Designing a minibinder for adenosylcobinamide kinase

The target was adenosylcobinamide kinase from Dissulfuribacter thermophilus.

Target sequence: MTITNKKILIIGGARSGKTAFSLDIGRSLMQNAQGLYVATGEARDDEMAQKIKLHQAERGDNWDTLEEPVEIVTKLQKLDKNYGVVLIDCLTLWTSNLIERRGGKEEEYFNELYKWLRDAQQNVVIVTNEVGLGIVPGNSVARKYRELLGRLNQGIAKIADEVYVVIAGLSMKLKGGE

Starting binder sequence: GDFDDFDEDDLDDFDRILDRFDDETTLPLFLEAVRYISFGDDFDEDDFREAVRYMRRRTGDDDLAKAFVVVVYALFKL

Predicted structure:
Amino acid sequence: MTITNKKILIIGGARSGKTAFSLDIGRSLMQNAQGLYVATGEARDDEMAQKIKLHQAERGDNWDTLEEPVEIVTKLQKLDKNYGVVLIDCLTLWTSNLIERRGGKEEEYFNELYKWLRDAQQNVVIVTNEVGLGIVPGNSVARKYRELLGRLNQGIAKIADEVYVVIAGLSMKLKGGE
Amino acid sequence: GDFDDFDEDDLDDFDRILDRFDDETTLPLFLEAVRYISFGDDFDEDDFREAVRYMRRRTGDDDLAKAFVVVVYALFKL
């Protein structure tokens, strides 16, 4: 019997290959079902908008896209369709959006995501950036961001069945069995 | 490339540039830099130039634009 609700966290850096790896894992979990790609990024100019369209086309017909920068749990709770996998790309941008639009409530949003993830009945893949191994910034805003995303990553990692780090296109499993 | 040539002294200089401004000014610009740097798997010299060009349009200042991009990239570098 195939496990149908595996929770996987993919951690990478700016040039790591984390999105490509997450899609490969997502495709293996789909098992001929449709996947849902949850995009938390928003285009702020025409060049970014073109990149977003290209990435959507590259993913192919097996992925529906949900563009939601902030209210991801609310939208995921209202889905009418069963997906073989939900891929959230990414916590990095989601945290940025929360600070911008929901300042002071970021931890409430984190807690809602933890609850949803624990209860989710489909496979879930979550993409994020590592912030603990990089240079510690001197700027107060950068330190606050590093602290918030670091806490979110730890919270998700505690719930996840598997955690991978991706460096230079290569993955290493940090948590989980075989 | 431009972002491959800096060291920790350069990063400290960029941090000092950012610290000349209060958090109210810095936060929205920092978050915009995060958006440009965190998109996609690859961040090459062309992506760096694009990010700096975007930030220059927002700040009106080349040194400040570079400071945001460099500090955010360093935060996420493995």
């Amino acid at each position: 019997m195939t496990i149908t609700n595996k929770k996987i966290l993919i951690i990478g850096g700016a040039r790591s290959g984390k999105t490509a790896f997450s899609l490969d894992i997502g495709r293996s979990l789909m098992q001929n079902a449709q996947g849902l790609y949850v995009a938390t990024g928003e285009a702020r100019d025409d060049e970014m908008a073109q990149k977003i369209k290209l990435h959507q086309a590259e993913r192919g017909d097996n992925w529906d896209t949900l563009e939601e920068p902030v209210e991801i749990v609310t939208k995921l709770q209202k889905l009418d369709k069963n997906y073989g996998v939900v891929l959230i790309d990414c916590l990095t941008l989601w945290t940025s959006n929360l600070i911008e639009r929901r300042g002071g409530k970021e931890e409430e949003y984190f807690n809602e995501l933890y609850k949803w993830l624990r209860d989710a009945q489909q496979n879930v893949v979550i993409v994020t950036n590592e912030v603990g191994l990089g240079i510690v910034p001197g700027n107060s805003v950068a330190r606050k961001y590093r602290e918030l995303l670091g806490r979110l990553n730890q919270g998700i990692a505690k719930i996840a069945d598997e955690v991978y780090v991706v460096i230079a296109g290569l993955s290493m499993k940090l948590k989980g069995g075989e | 490339g431009d972002f491959d040539d800096f060291d920790e002294d350069d990063l400290d200089d960029f941090d000092r540039i950012l610290d000349r401004f209060d958090d109210e000014t810095t936060l929205p610009l920092f978050l915009e830099a995060v958006r440009y740097i965190s998109f996609g798997d690859d961040f090459d010299e062309d992506d760096f130039r694009e990010a700096v060009r975007y930030m220059r349009r927002r700040t009106g200042d080349d040194d400040l634009a570079k400071a945001f991009v460099v500090v955010v990239y360093a935060l996420f570098k493995l």

Every structure and binding effect described here was predicted by computation, not measured.

With binder mutations D19->N, L27->Q and F39->L, predicted binding got better, and this mutant replaced the starting design as the reference. N19 kept the hydrogen bond to target N139, and Q27 still lay against target I99 and V141. The smaller L39 retained target M48 and K51 and gained a backbone hydrogen bond to H55, while binder Y36 switched its hydrogen bond from target D45 to E47. No single mutation could be credited.

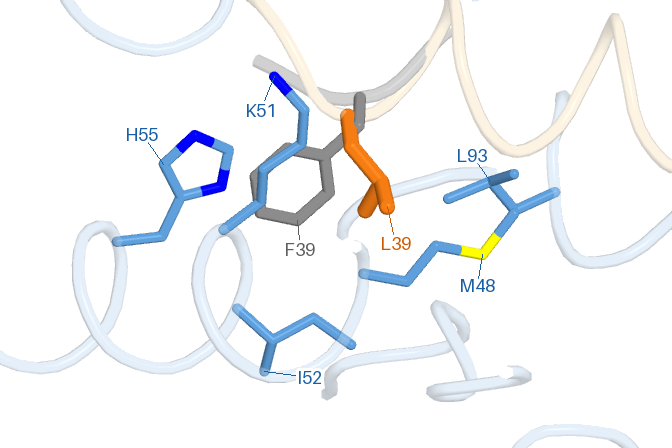
F39->L beside target M48, K51, I52 and H55, with the old side chain gray, the new one orange and target residues blue. In every panel, a dashed line is a polar contact in that particular model; the description keeps to bonds found in a majority of the models.

The D15->E, R53->Y mutant was compared with the reference. Its predicted binding was judged equivalent, and the reference stood. In helix 1, the longer E15 reached target P137 and preserved the hydrogen bond to the G138 backbone. Neither residue at binder position 53 made steady contact.

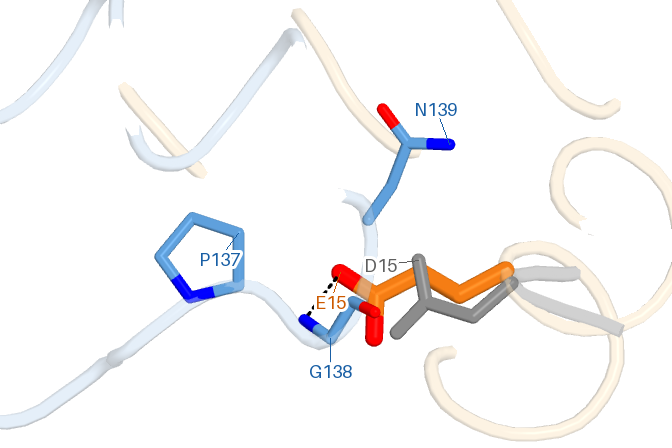
D15->E beside target P137, G138 and N139.

The combination L11->V, D15->W and F30->I was a predicted setback and was dropped. V11 still touched target I135. W15 covered more of the target loop but lost the hydrogen bond to G138. In helix 2, F30 had spanned target V141, A142 and Y145, whereas I30 reached only V141. Either loss may have mattered.

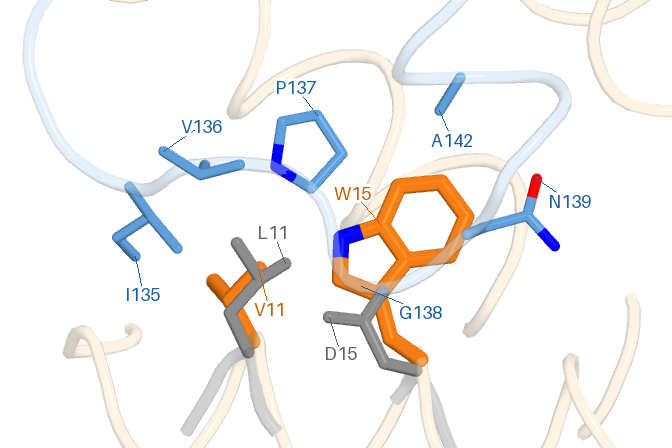
D15->W and L11->V beside target I135 through N139 and A142.

When it came to E8->I, L18->H and E32->S, predicted binding got worse, so the reference stayed. Binder position 8 made no steady contact, and H18 touched target N139 as leucine had. Serine could not maintain E32's salt bridge with target R44, and binder N19 and F76 lost hydrogen bonds to target N139 and A14. The contacts singled out no cause.

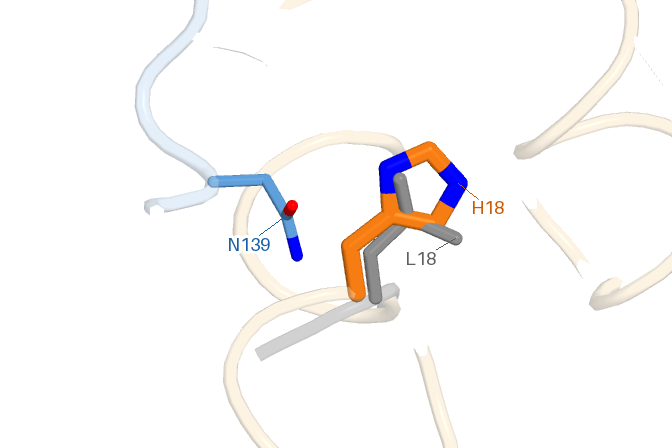
L18->H beside target N139.

Next, the F6->L, L75->F mutant was evaluated. Its predicted binding was judged far worse, and it was discarded. Binder position 6 stayed clear of the target. In helix 4, L75 had nestled against target V131, Y145 and R146, but F75 left V131 and R146 for P137 and A142. The ring may have fitted poorly where leucine had sat.

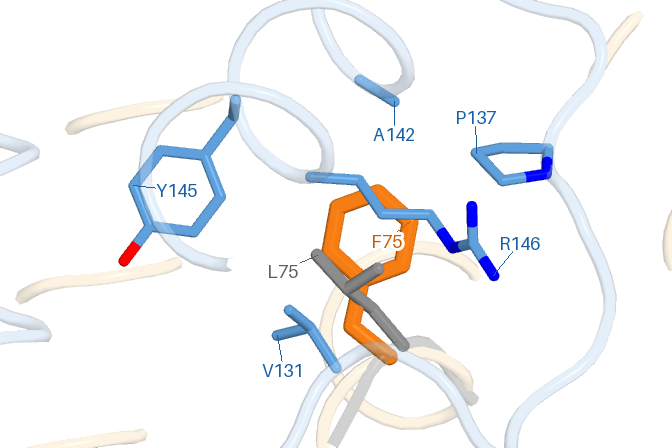
L75->F among target V131, P137, A142, Y145 and R146.

The pair R57->L and L75->I amounted to a neutral change in predicted binding and was not retained. L57 gave up a salt bridge with target E47. Unlike phenylalanine, I75 kept target V131 and R146, while exchanging Y145 for P137 and A142. This suggested that the site accepted a branched aliphatic side chain of leucine's size.

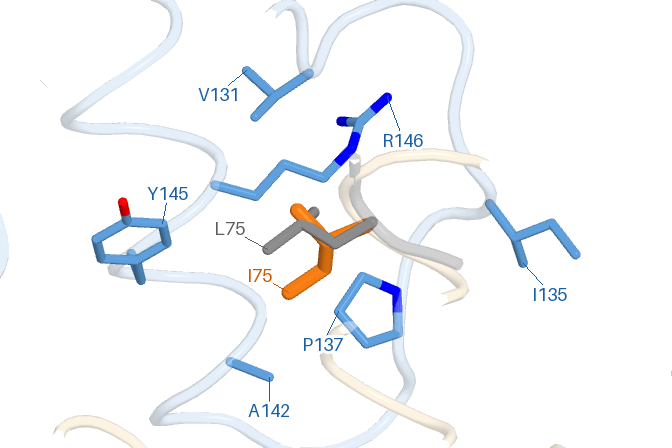
L75->I among target V131, I135, P137, A142, Y145 and R146.

With L11->R, D23->L and F30->I, predicted binding got much worse, and the reference held. R11 put a charge beside hydrophobic target I135. L23 could not reproduce aspartate's hydrogen bond to target S140 and only grazed V141. I30 again lost target A142 and Y145, hinting that the phenyl ring's reach mattered, although this mutation was never tested alone.

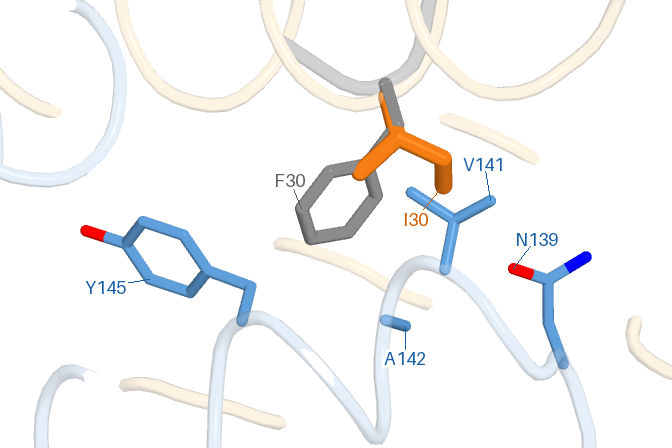
F30->I beside target N139, V141, A142 and Y145.

The L18->M, G40->T mutant was set against the reference. Its predicted binding was judged better, and it became the new reference. M18 rested on target N139 much as leucine had. In the loop after helix 2, threonine supplied a hydrogen bond to target K51 where glycine had made no steady contact, a plausible source of the gain.

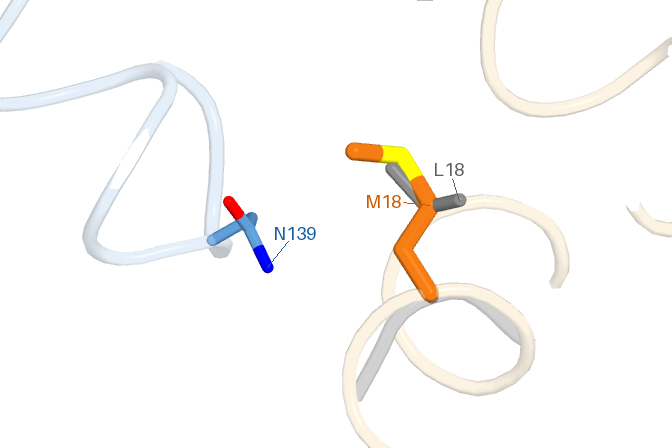
L18->M beside target N139.

Together, L31->Y, Y36->M and V71->Y were a large predicted setback and were rejected. Y31 added target V141 and Y145 to leucine's partners, S96, I99 and E100. Y71, replacing a barely engaged valine, hydrogen-bonded to the target backbone at G138 and N139. M36, however, traded tyrosine's hydrogen bond to target E47 and contact with K51 for contact with M48. That loss, or crowding by the new rings, may have outweighed the additions.

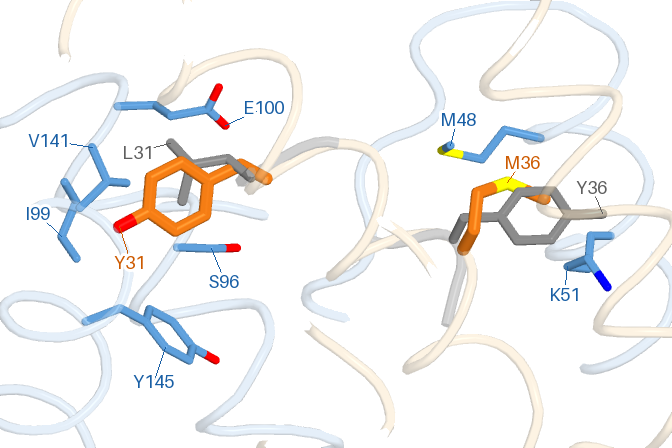
L31->Y and Y36->M beside target M48, K51, S96, I99, E100, V141 and Y145.

In the case of F3->G, L31->A and F76->L, predicted binding got far worse, leaving the reference in place. Target R15 lost both its contact with binder F3 and its salt bridge with binder D4. A31 touched only target E100, apparently too short for S96 and I99. L76 kept target A14, T92 and N129 but no longer reached V131 or Y145.

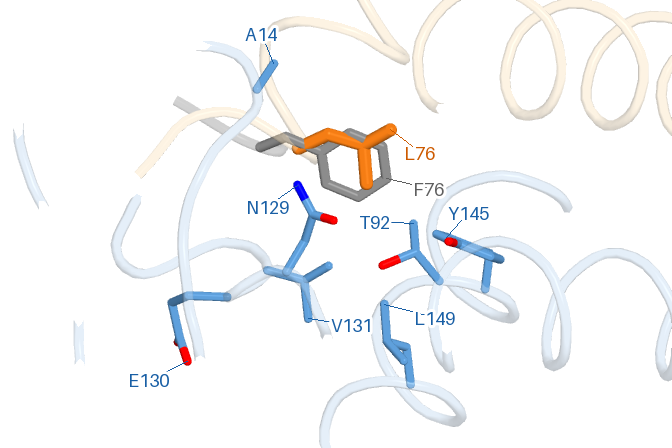
F76->L among target A14, T92, N129, E130, V131, Y145 and L149.

The F76->L, L78->N mutant was then assessed. Its predicted binding was judged equivalent, and it was not adopted. L76 behaved as before, including a backbone hydrogen bond to target N129. The terminal N78 only brushed target G13, E130 and L133, against which leucine had packed. Both changes seemed tolerable, pointing to binder positions 3 or 31 for the preceding decline.

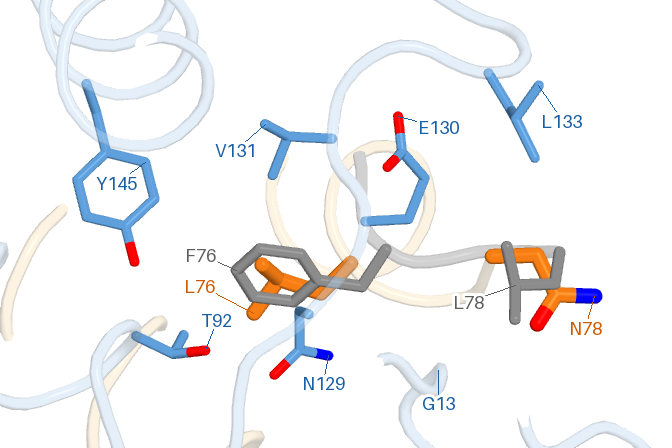
F76->L and L78->N beside target G13, T92, N129, E130, V131, L133 and Y145.

Combining D23->N, L39->V and F43->V gave a predicted setback, so the reference was kept. N23 preserved the hydrogen bond to target S140. V39 retained its packing but lost the backbone hydrogen bond to target H55. In the binder loop, V43 left target A14 and R15 for L54, and binder F3 and D4 also released R15. These losses may have been responsible.

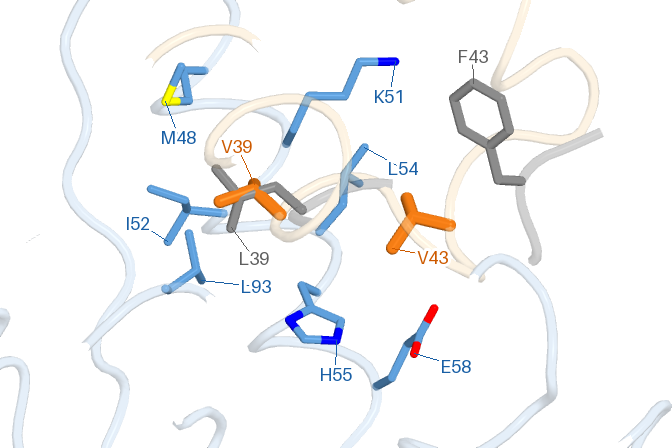
L39->V and F43->V beside target M48, K51, I52, L54, H55, E58 and L93.

As for E32->G, V34->M and R35->D, predicted binding got much worse, and none was carried forward. G32 lost target M48 and may have loosened helix 2, while M34 still touched target Y145. Despite lying near the like charge of target R44, R35 had packed against M48, hydrogen-bonded to N97 and paired with E100. The short D35 gave these up for a salt bridge with R44 and a hydrogen bond to S96, apparently a poor exchange.

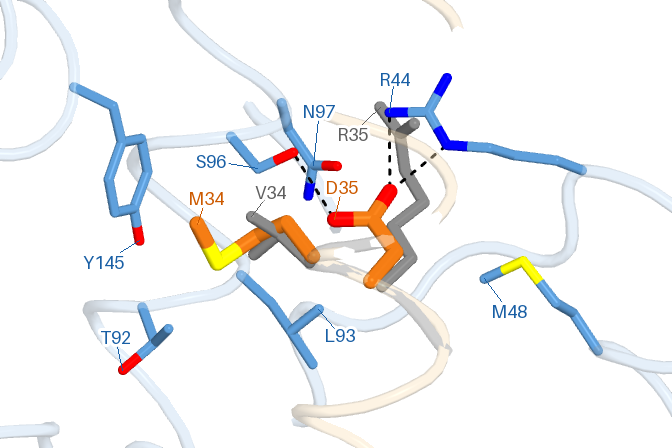
R35->D and V34->M beside target R44, M48, T92, L93, S96, N97 and Y145.

The L31->F, L75->G mutant was weighed against the reference. Its predicted binding was judged far worse, and it was set aside. F31 added target Y145 to leucine's contacts, but neighboring binder Q27 lost target I99, as it had with Y31, suggesting crowding. G75 had no side chain to lay against target R146, and glycine also tends to destabilize helices.

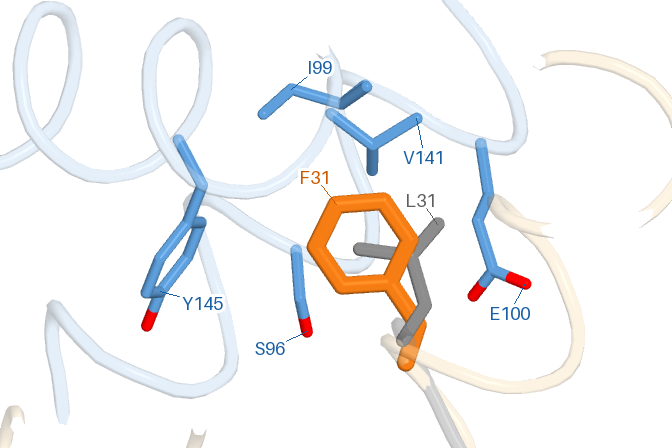
L31->F beside target S96, I99, E100, V141 and Y145.

The set E8->R, T26->V and S38->E was a predicted improvement and was adopted. R8 scarcely touched target V136, and V26 put a wholly nonpolar side chain where threonine had met target V141. In helix 2, S38 had contacted only target L93. E38 also reached C90 and T92, formed a salt bridge with K18 and hydrogen-bonded to N129. These bonds plausibly outweighed repulsion from nearby target D89, although the mutation was not isolated.

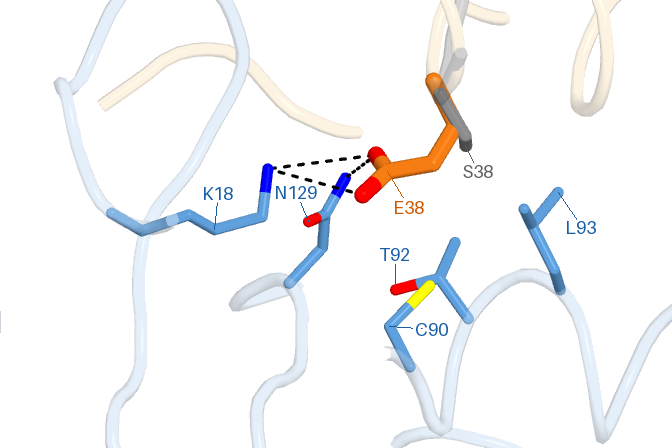
S38->E among target K18, C90, T92, L93 and N129.

This mutant was the best overall, with a confidently modelled interface and far better predicted binding than the start. It carried L18->M, D19->N, T26->V, L27->Q, S38->E, F39->L, G40->T and E8->R.

Final binder sequence: GDFDDFDRDDLDDFDRIMNRFDDETVQPLFLEAVRYIELTDDFDEDDFREAVRYMRRRTGDDDLAKAFVVVVYALFKL

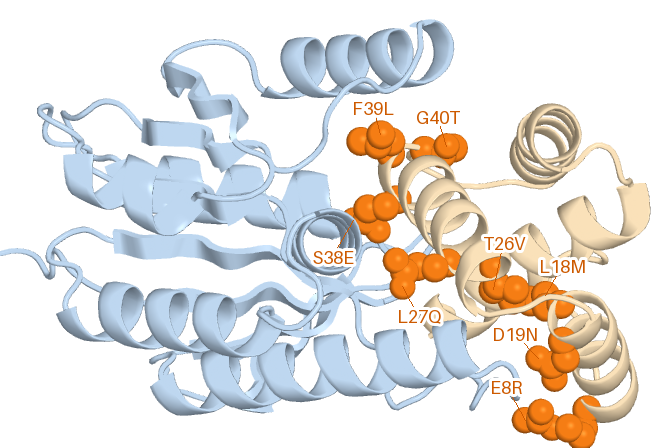
The final complex, with the target pale blue, the binder pale orange and side chains that differ from the start as orange spheres.

Because mutations came in groups, the lessons for individual positions remained inferences. The predictions favored hydrophobic side chains of matched size on binder helices 2 and 4: phenylalanine at 30 against target V141, A142 and Y145, leucine at 31 against I99, leucine at 39 against M48 and I52, and leucine or isoleucine at 75 against V131 and R146. Binder position 76 accepted phenylalanine or leucine.

Around these, they favored long polar side chains, with binder R35 reaching target N97 and E100, and binder E38 reaching K18 and N129. They also favored hydrogen bonds from binder positions 15, 23, 36 and 40 to target G138, S140, E47 and K51, respectively, and continued contact with target R15. The changes to avoid, on these predictions, were shrinking binder position 30, placing aromatic or very small residues at 31 or 75, reversing the charge at 35, and trading those hydrogen bonds for nonpolar contact.